Researcher: The target is an anti-sigma factor antagonist from Chloroflexota, possibly just one domain of it. The site mixes greasy side chains and exposed glycines with acidic and amide groups. How does a helical minibinder cover the nonpolar surface while satisfying the polar groups?
Target sequence: MITLKHYPVSEKSAVVVMGGQLDADGCRQIELPLWEIIQQYPGSQLVIDLTYVNYLSSFAVGFLVEACGTVMQYGGKMSISNPQPHVYETLYLNGADMVIPIYESYKAALADGQYS
Starting binder, 81 residues: MNMRERLLELFRRFREELRRVIRELESSDDDDDEDERLIERVIEFWEDRLEELIKGLSEEERRRARRLFIVLVRRFLRRRR

This is the structural model for those sequences.
């Protein structure tokens, strides 16, 4: 089961928490809700927290990069926080970190957003 | 712009152009051979731009950037029938 929740942190930042299996089917299930969340926070720092994501496919790497580009089009910035080691490996091997900042600490991700 | 932002912008522009081309091809019902050639030219154009952008990066970084490009191409072309 795939889950998607979001929590404002400040007027210009929010955390988006994903949980479950982020594969092609999971991405399709949350695509529209994610776009709606992105539109709610124009010009904002969005931290995509993967604490509860237990699987992430290479297809999902493309999904996240597309979301990152959309956030940038609205004047914001996107980062990833708290990937489990195997999820981080998939992100790294498929080049996600080359375009999306990835933090091992939830705190570090929020601090980056505060300084923008 | 730093390298991360330059790569993201390149992939965003690639995505926009590829989506526009695919949408146009789906509406036209034209011959598949012409469609495939147009899509290939778009991919080659953006692959060349990627190579110019990353040529100063380490070999490992270039490999991962190319891998991401392939991932994005596969994602955009999944709906080809």
């Amino acid at each position: 089961m795939i889950t998607l929740k979001h929590y404002p942190v400040s007027e210009k930042s929010a955390v988006v928490v994903m949980g479950g299996q982020l594969d092609a089917d999971g991405c399709r299930q949350i695509e529209l809700p994610l776009w709606e969340i992105i539109q709610q926070y124009p010009g904002s720092q969005l931290v995509i927290d993967l604490t509860y994501v237990n699987y992430l496919s290479s297809f999902a790497v493309g999904f996240l990069v597309e979301a990152c580009g959309t956030v940038m089009q609205y004047g914001g910035k996107m980062s990833i926080s708290n990937p489990q080691p195997h999820v981080y490996e998939t992100l790294y091997l498929n080049g996600a970190d080359m375009v999306i900042p990835i933090y091992e600490s939830y705190k570090a991700a929020l601090a980056d957003g505060q300084y923008s | 712009m730093n390298m991360r932002e330059r790569l993201l912008e390149l992939f965003r522009r690639f995505r926009e152009e590829l989506r526009r081309v695919i949408r146009e091809l789906e509406s036209s019902d034209d011959d598949d051979d012409e469609d495939e050639r147009l899509i290939e030219r778009v991919i080659e154009f953006w692959e060349d731009r990627l190579e110019e952008l990353i040529k100063g990066l380490s070999e490992e970084e270039r490999r991962r950037a190319r891998r991401l490009f392939i991932v994005l191409v596969r994602r955009f072309l999944r709906r080809r029938r």

Modeller: It lays its first and third helices across the site. All structures and binding changes here come from computation, not laboratory measurement. Each mutant is compared with the template, the best design so far. Residues are the binder's unless we assign them to the target.

Researcher: Arg4, in the first helix, hydrogen-bonds to the backbone of target Asp97 and rests against target Val99, Ile100 and Pro101. If the binder carries R4F, does binding get stronger?

Modeller: No, it is predicted to weaken. Phe4 meets target Met98, Val99 and Pro101, but its ring cannot donate a hydrogen bond. This spot probably prefers a polar tip.

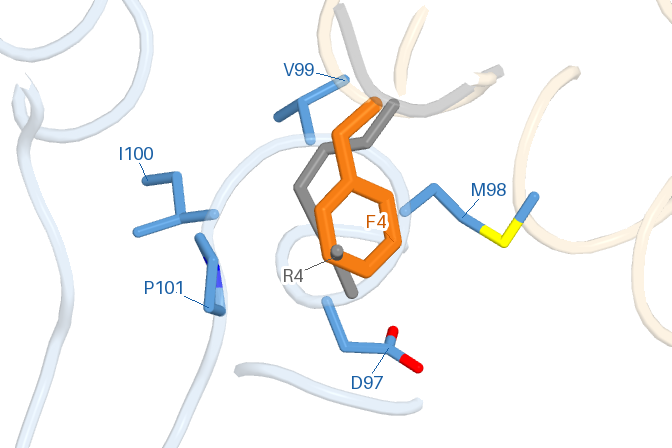
R4F beside target Asp97 through Pro101, with the old side chain gray, the new one orange and target residues blue. Throughout, dashed lines are the polar contacts of just the one model drawn; the description keeps to bonds found in a majority of the models.

Researcher: In the third helix, Leu68 touches target Val65, Gly95 and Val99, and Val71 touches target Asn94. Would L68Y with V71Y make the binder better?

Modeller: Probably not; it looks far worse, and no reliable bound arrangement emerges. The rings may be too bulky for such close packing, though neither replacement can be blamed individually.

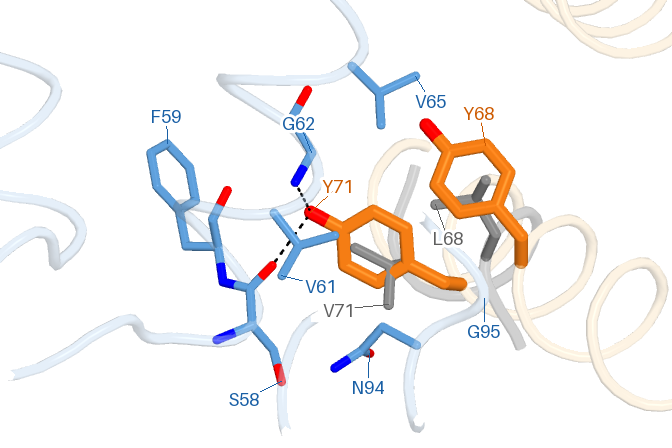
L68Y and V71Y near target Val61, Val65, Asn94 and Gly95.

Researcher: Arg19, in the first helix, has no lasting contact with the target. What does R19A do to binding?

Modeller: Nothing notable; predicted binding holds steady. Alanine makes no steady contact either, so little seems to be given up in this template.

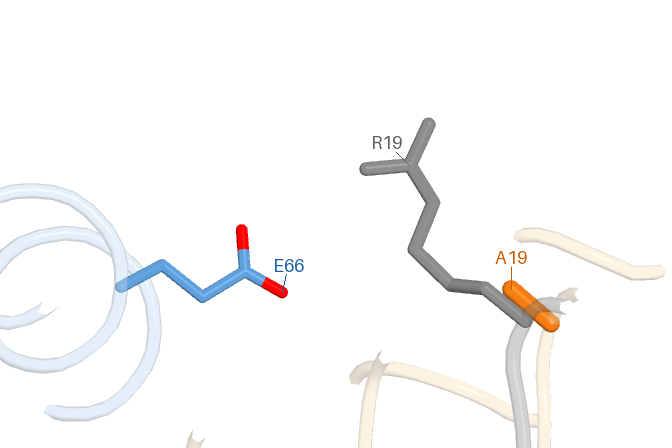
R19A with target Glu66.

Researcher: Leu7, in the same helix, lies against target Met98 and Val99. I only have budget for mutants that improve binding. Does L7G qualify?

Modeller: It doesn't; predicted binding drops sharply. Gly7 hardly reaches either residue, and Leu8 loses target Cys68 and Gly69. New contacts elsewhere, including Met3 with target Met98, do not compensate. Glycine probably both leaves a hydrophobic gap and loosens the helix.

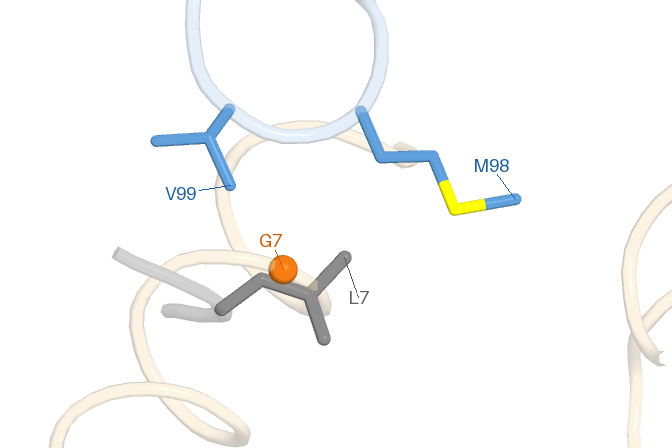
L7G opposite target Met98 and Val99.

Researcher: Glu16 hydrogen-bonds to target Gln73, and Arg78 leans on target Phe59. With E16V and R78E, how does the binder fare against the template?

Modeller: Likely on par. Val16 loses the hydrogen bond, Glu78 only grazes target Phe59, and Arg15 loses its salt bridge to target Glu66. These contacts appear dispensable here.

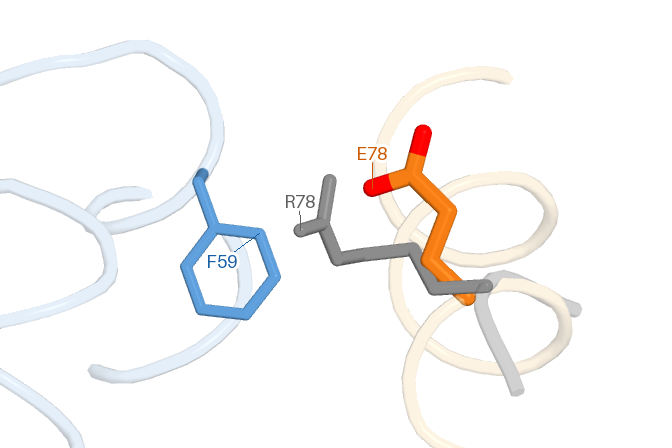
R78E beside target Phe59.

Researcher: Arg12 touches target Gln73, and Leu68 sits among target Val65, Gly95 and Val99. Does binding strengthen with R12Q and L68R?

Modeller: No, it is predicted to weaken greatly, and the binder finds no dependable placement. Burying a charge among valines is a plausible cause, but the glutamine's effect cannot be separated out.

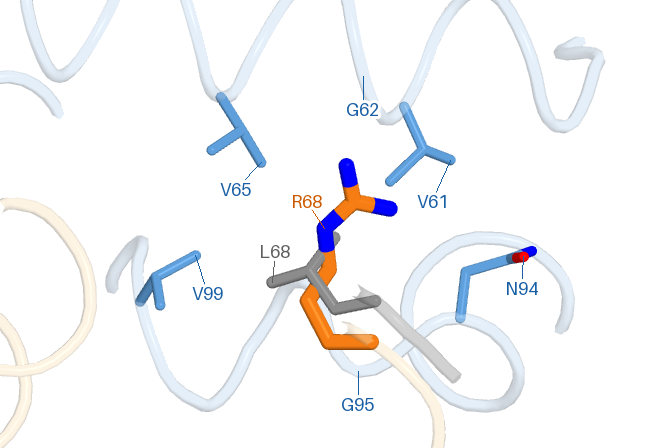
L68R amid target Val61, Val65, Gly95 and Val99.

Researcher: Back to Arg19, which has no steady target partner. Would R19K be an improvement?

Modeller: Probably not; it looks unchanged. Lysine keeps the charge and also stays unengaged, consistent with a tolerant position in this template.

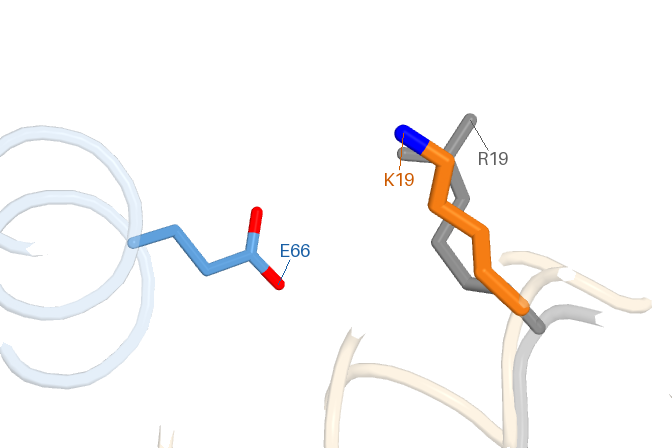
R19K with target Glu66.

Researcher: Arg79, late in the third helix, also lacks a steady target contact. What does R79K do?

Modeller: It strengthens predicted binding, so this mutant becomes the template. Lys79 itself remains unengaged. Elsewhere, Arg19 gains a salt bridge to target Glu66 and Arg75 gains one to target Glu31, while Arg75 leaves target Phe59 and Arg4 leaves target Ile100. The benefit may come indirectly from that rearrangement of charges.

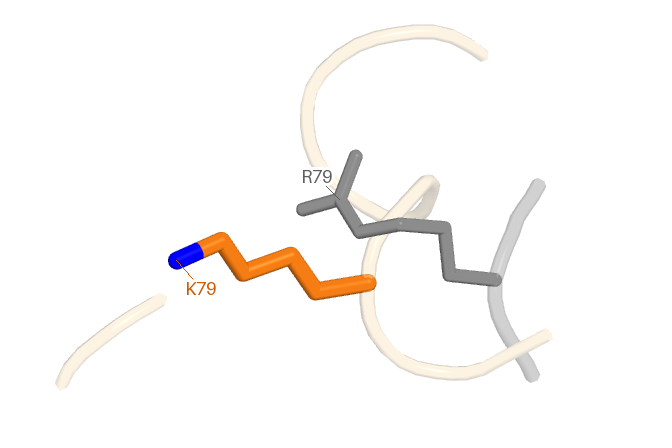
R79K, with no target residue near enough to draw.

Researcher: Glu61, in the third helix, rests on target Met98. Does E61Q earn a place in my budget?

Modeller: It doesn't; predicted binding goes down. Gln61 still touches that methionine, so the local contact does not explain it. Arg4 and Arg75 recover their earlier packing, but Arg19 loses its bridge to target Glu66, which may matter.

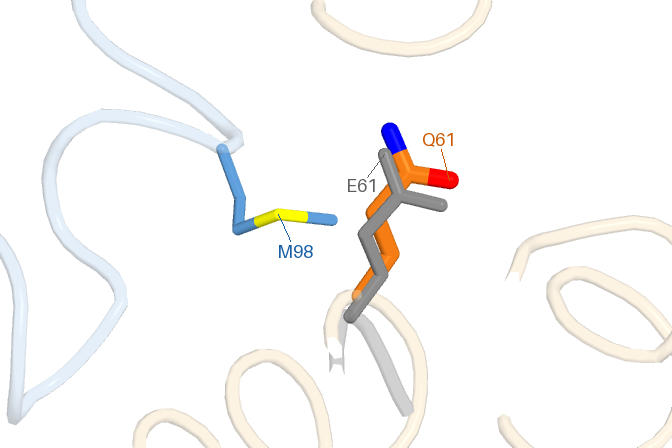
E61Q next to target Met98.

Researcher: Arg67 lies against target Asn94 and hydrogen-bonds to it. How would R67K compare with the template?

Modeller: Likely about level. Lys67 keeps the packing without the hydrogen bond, suggesting that a long, basic side chain is enough.

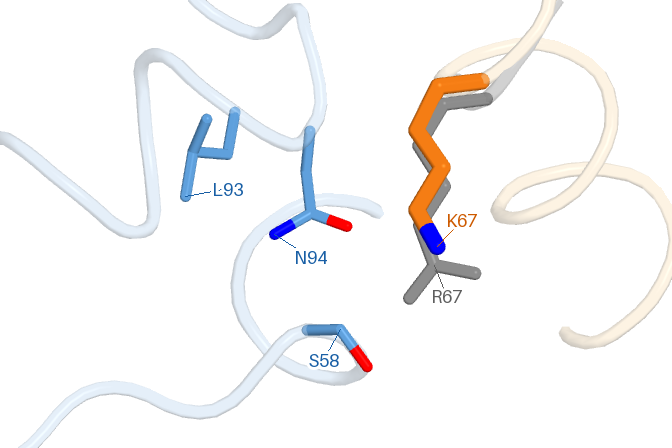
R67K near target Ser58, Leu93 and Asn94.

Researcher: Leu68 still contacts target Val65, Gly95 and Val99. If the binder carries L68A, does it bind more strongly?

Modeller: No, modelled binding is much weaker. Ala68 keeps target Gly95 and gains a backbone-to-backbone hydrogen bond with target Asn94, but loses both valines. Leu72 also loses target Gly62. With this replacement made alone, the inference is firmer: the position needs enough nonpolar bulk to fill the space.

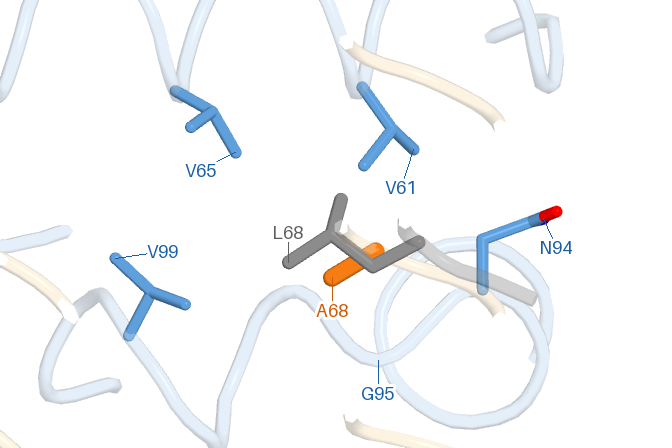
L68A facing target Val65, Asn94, Gly95 and Val99.

Researcher: Arg4 now touches target Met98, Val99 and Pro101 and bonds to the backbone of target Asp97. Leu57, in a loop, just brushes target Met98. Would R4F with L57Q make a better binder?

Modeller: Probably not; it looks far worse. Phe4 touches target Asp97, Met98 and Pro101 without the hydrogen bond, and Gln57 has no steady partner. Arg15 loses its bridge to target Glu66, and Leu68 loses target Val65. Both replacements may help unsettle the fit.

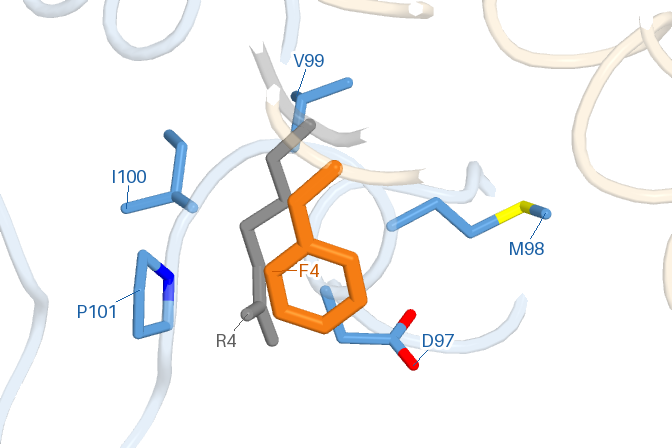
R4F alongside target Asp97 through Pro101.

Researcher: Arg64 lies on target Tyr92 and Met98 and forms a salt bridge with target Asp97. Ala65 scarcely reaches target Met98. What do R64K and A65L do together?

Modeller: They greatly weaken predicted binding. Lys64 keeps those partners and adds target Gly95, Leu65 makes no steady contact, and Arg19 loses its bridge to target Glu66. The local contacts do not account for so large a drop, and either replacement could be responsible.

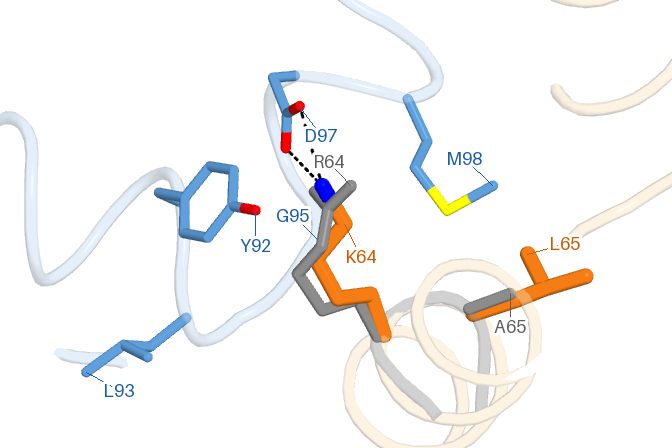
R64K and A65L near target Tyr92, Gly95, Asp97 and Met98.

Researcher: Take R4F alone on this template, where Arg4 bonds to target Asp97 and touches target Met98, Val99 and Pro101. Is it worth funding?

Modeller: No; predicted binding goes down. Phe4 retains only target Met98 and Val99, again lacking the hydrogen bond. The decline is smaller than with L57Q included, suggesting that the loop replacement adds harm of its own.

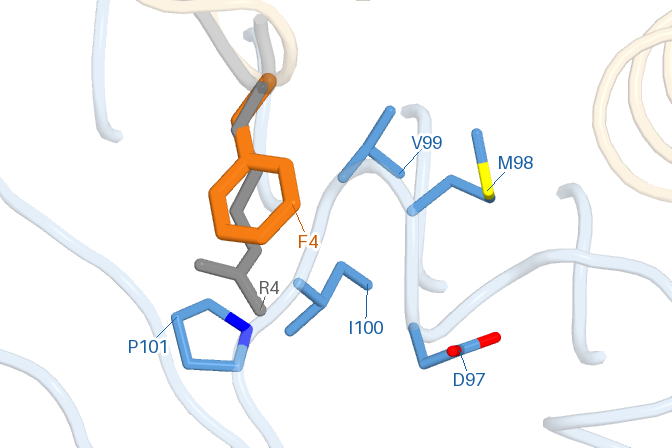
R4F against target Asp97, Met98, Val99 and Pro101.

Researcher: Arg15 touches target Glu66 and forms a salt bridge with it. Arg75 bridges to target Glu31 and Glu66 and covers target Gly62 and Phe63. How would R15Q with R75Y fare?

Modeller: Likely better than the template, which it now replaces. Gln15 and Tyr75 both touch and hydrogen-bond to target Glu66, and Tyr75 also covers target Phe59, Gly62 and Phe63. Lys79 gains a salt bridge to target Glu66, although Leu7 loses target Val99 and Leu68 loses target Val65. Tyrosine plausibly suits this patch because its ring can lie over a glycine between aromatics while its hydroxyl serves the acid. Still, the credit belongs to the pair.

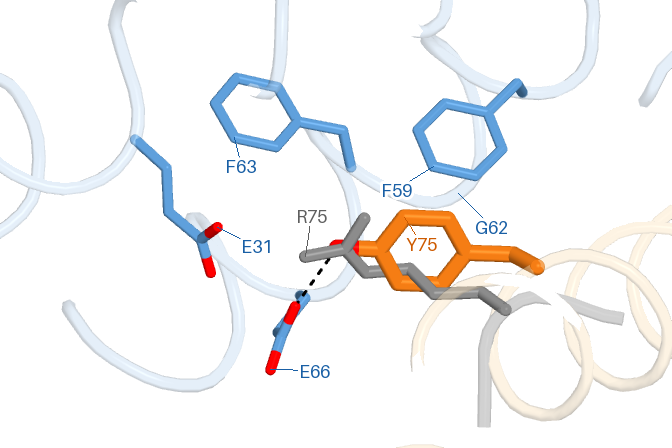
R75Y among target Glu31, Phe59, Gly62, Phe63 and Glu66.

Researcher: In this template Arg4 rests on target Val99, Ile100 and Pro101, while Asp31, in a loop, has no steady target contact. Do R4Q and D31T strengthen binding?

Modeller: No, it is expected to stay about the same. Gln4 bonds to the backbone of target Asp97 and touches target Met98, Val99 and Pro101. Thr31 stays unengaged, and Gln15 loses its hydrogen bond to target Glu66. Position 4 seems to accept a flexible polar side chain, even an uncharged one.

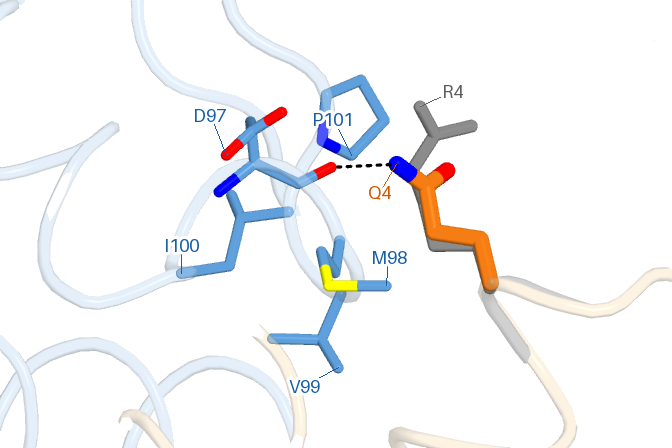
R4Q beside target Asp97 through Pro101.

Researcher: Glu61 now only skims target Met98. Would E61Q improve this template?

Modeller: Probably not; it looks unchanged. Gln61 skims the same residue, Leu7 regains target Val99, and Arg12 loses a contact with target Gly69. The earlier penalty apparently depends on the surrounding design.

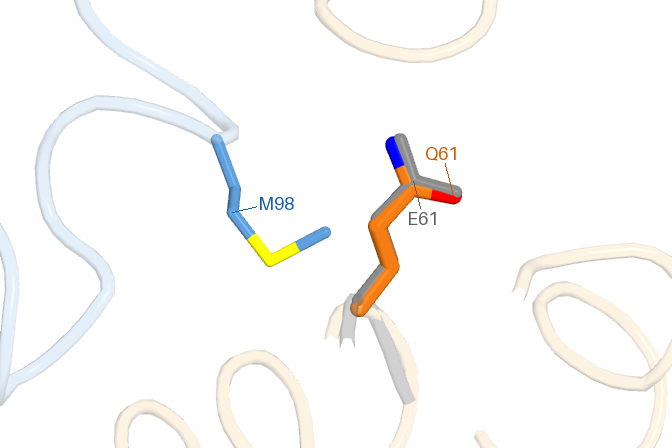
E61Q with target Met98.

Researcher: Glu16 now makes only glancing contact with target Gln73. What does E16V do alone?

Modeller: Nothing notable; modelled binding holds steady. Val16 has no lasting partner, and Arg12 loses target Gly69. Position 16 appears to contribute little.

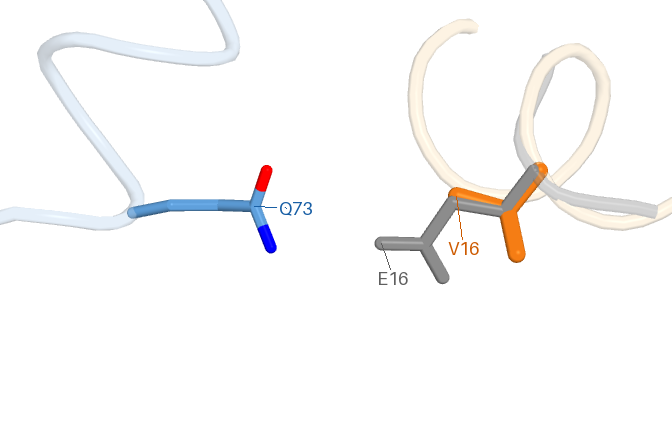
E16V near target Gln73.

Researcher: Which design comes out best, and what does this target want?

Modeller: The best carries R15Q, R75Y and R79K. It is predicted to bind better than the start, with a confidently modelled interface.
Final sequence: MNMRERLLELFRRFQEELRRVIRELESSDDDDDEDERLIERVIEFWEDRLEELIKGLSEEERRRARRLFIVLVRYFLRKRR

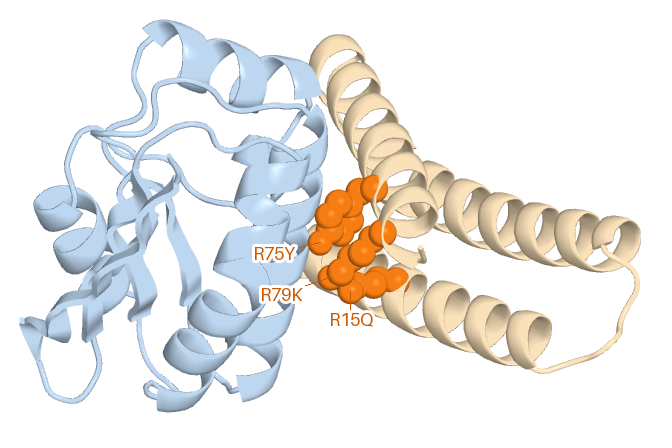
The final complex, with the target pale blue, the binder pale orange and side chains that differ from the start as orange spheres.

Modeller: The predictions favor a well-filled nonpolar center, with Leu7 against target Met98 and Leu68 against target Gly95 and Val99. Leu8, Phe11 and Leu72 extend that surface, though their importance is untested. Around target Glu66, they favor Gln15 and Tyr75 together as hydrogen-bond partners, with the tyrosine ring over target Phe59, Gly62 and Phe63. Basic residues support this patch: Arg19 reaches target Glu66, and Lys79 now reaches target Glu31 and Glu66.

At the edges, they favor a polar, flexible residue at position 4, accept arginine or lysine at 67, and tolerate valine at 16. Arg64, paired with target Asp97, and small Ala65 are safest kept, as is Leu57. The predictions argue against phenylalanine at 4, glycine at 7 and alanine at 68, and, on the evidence of paired replacements only, against a charge at 68 or bulky rings at 68 and 71.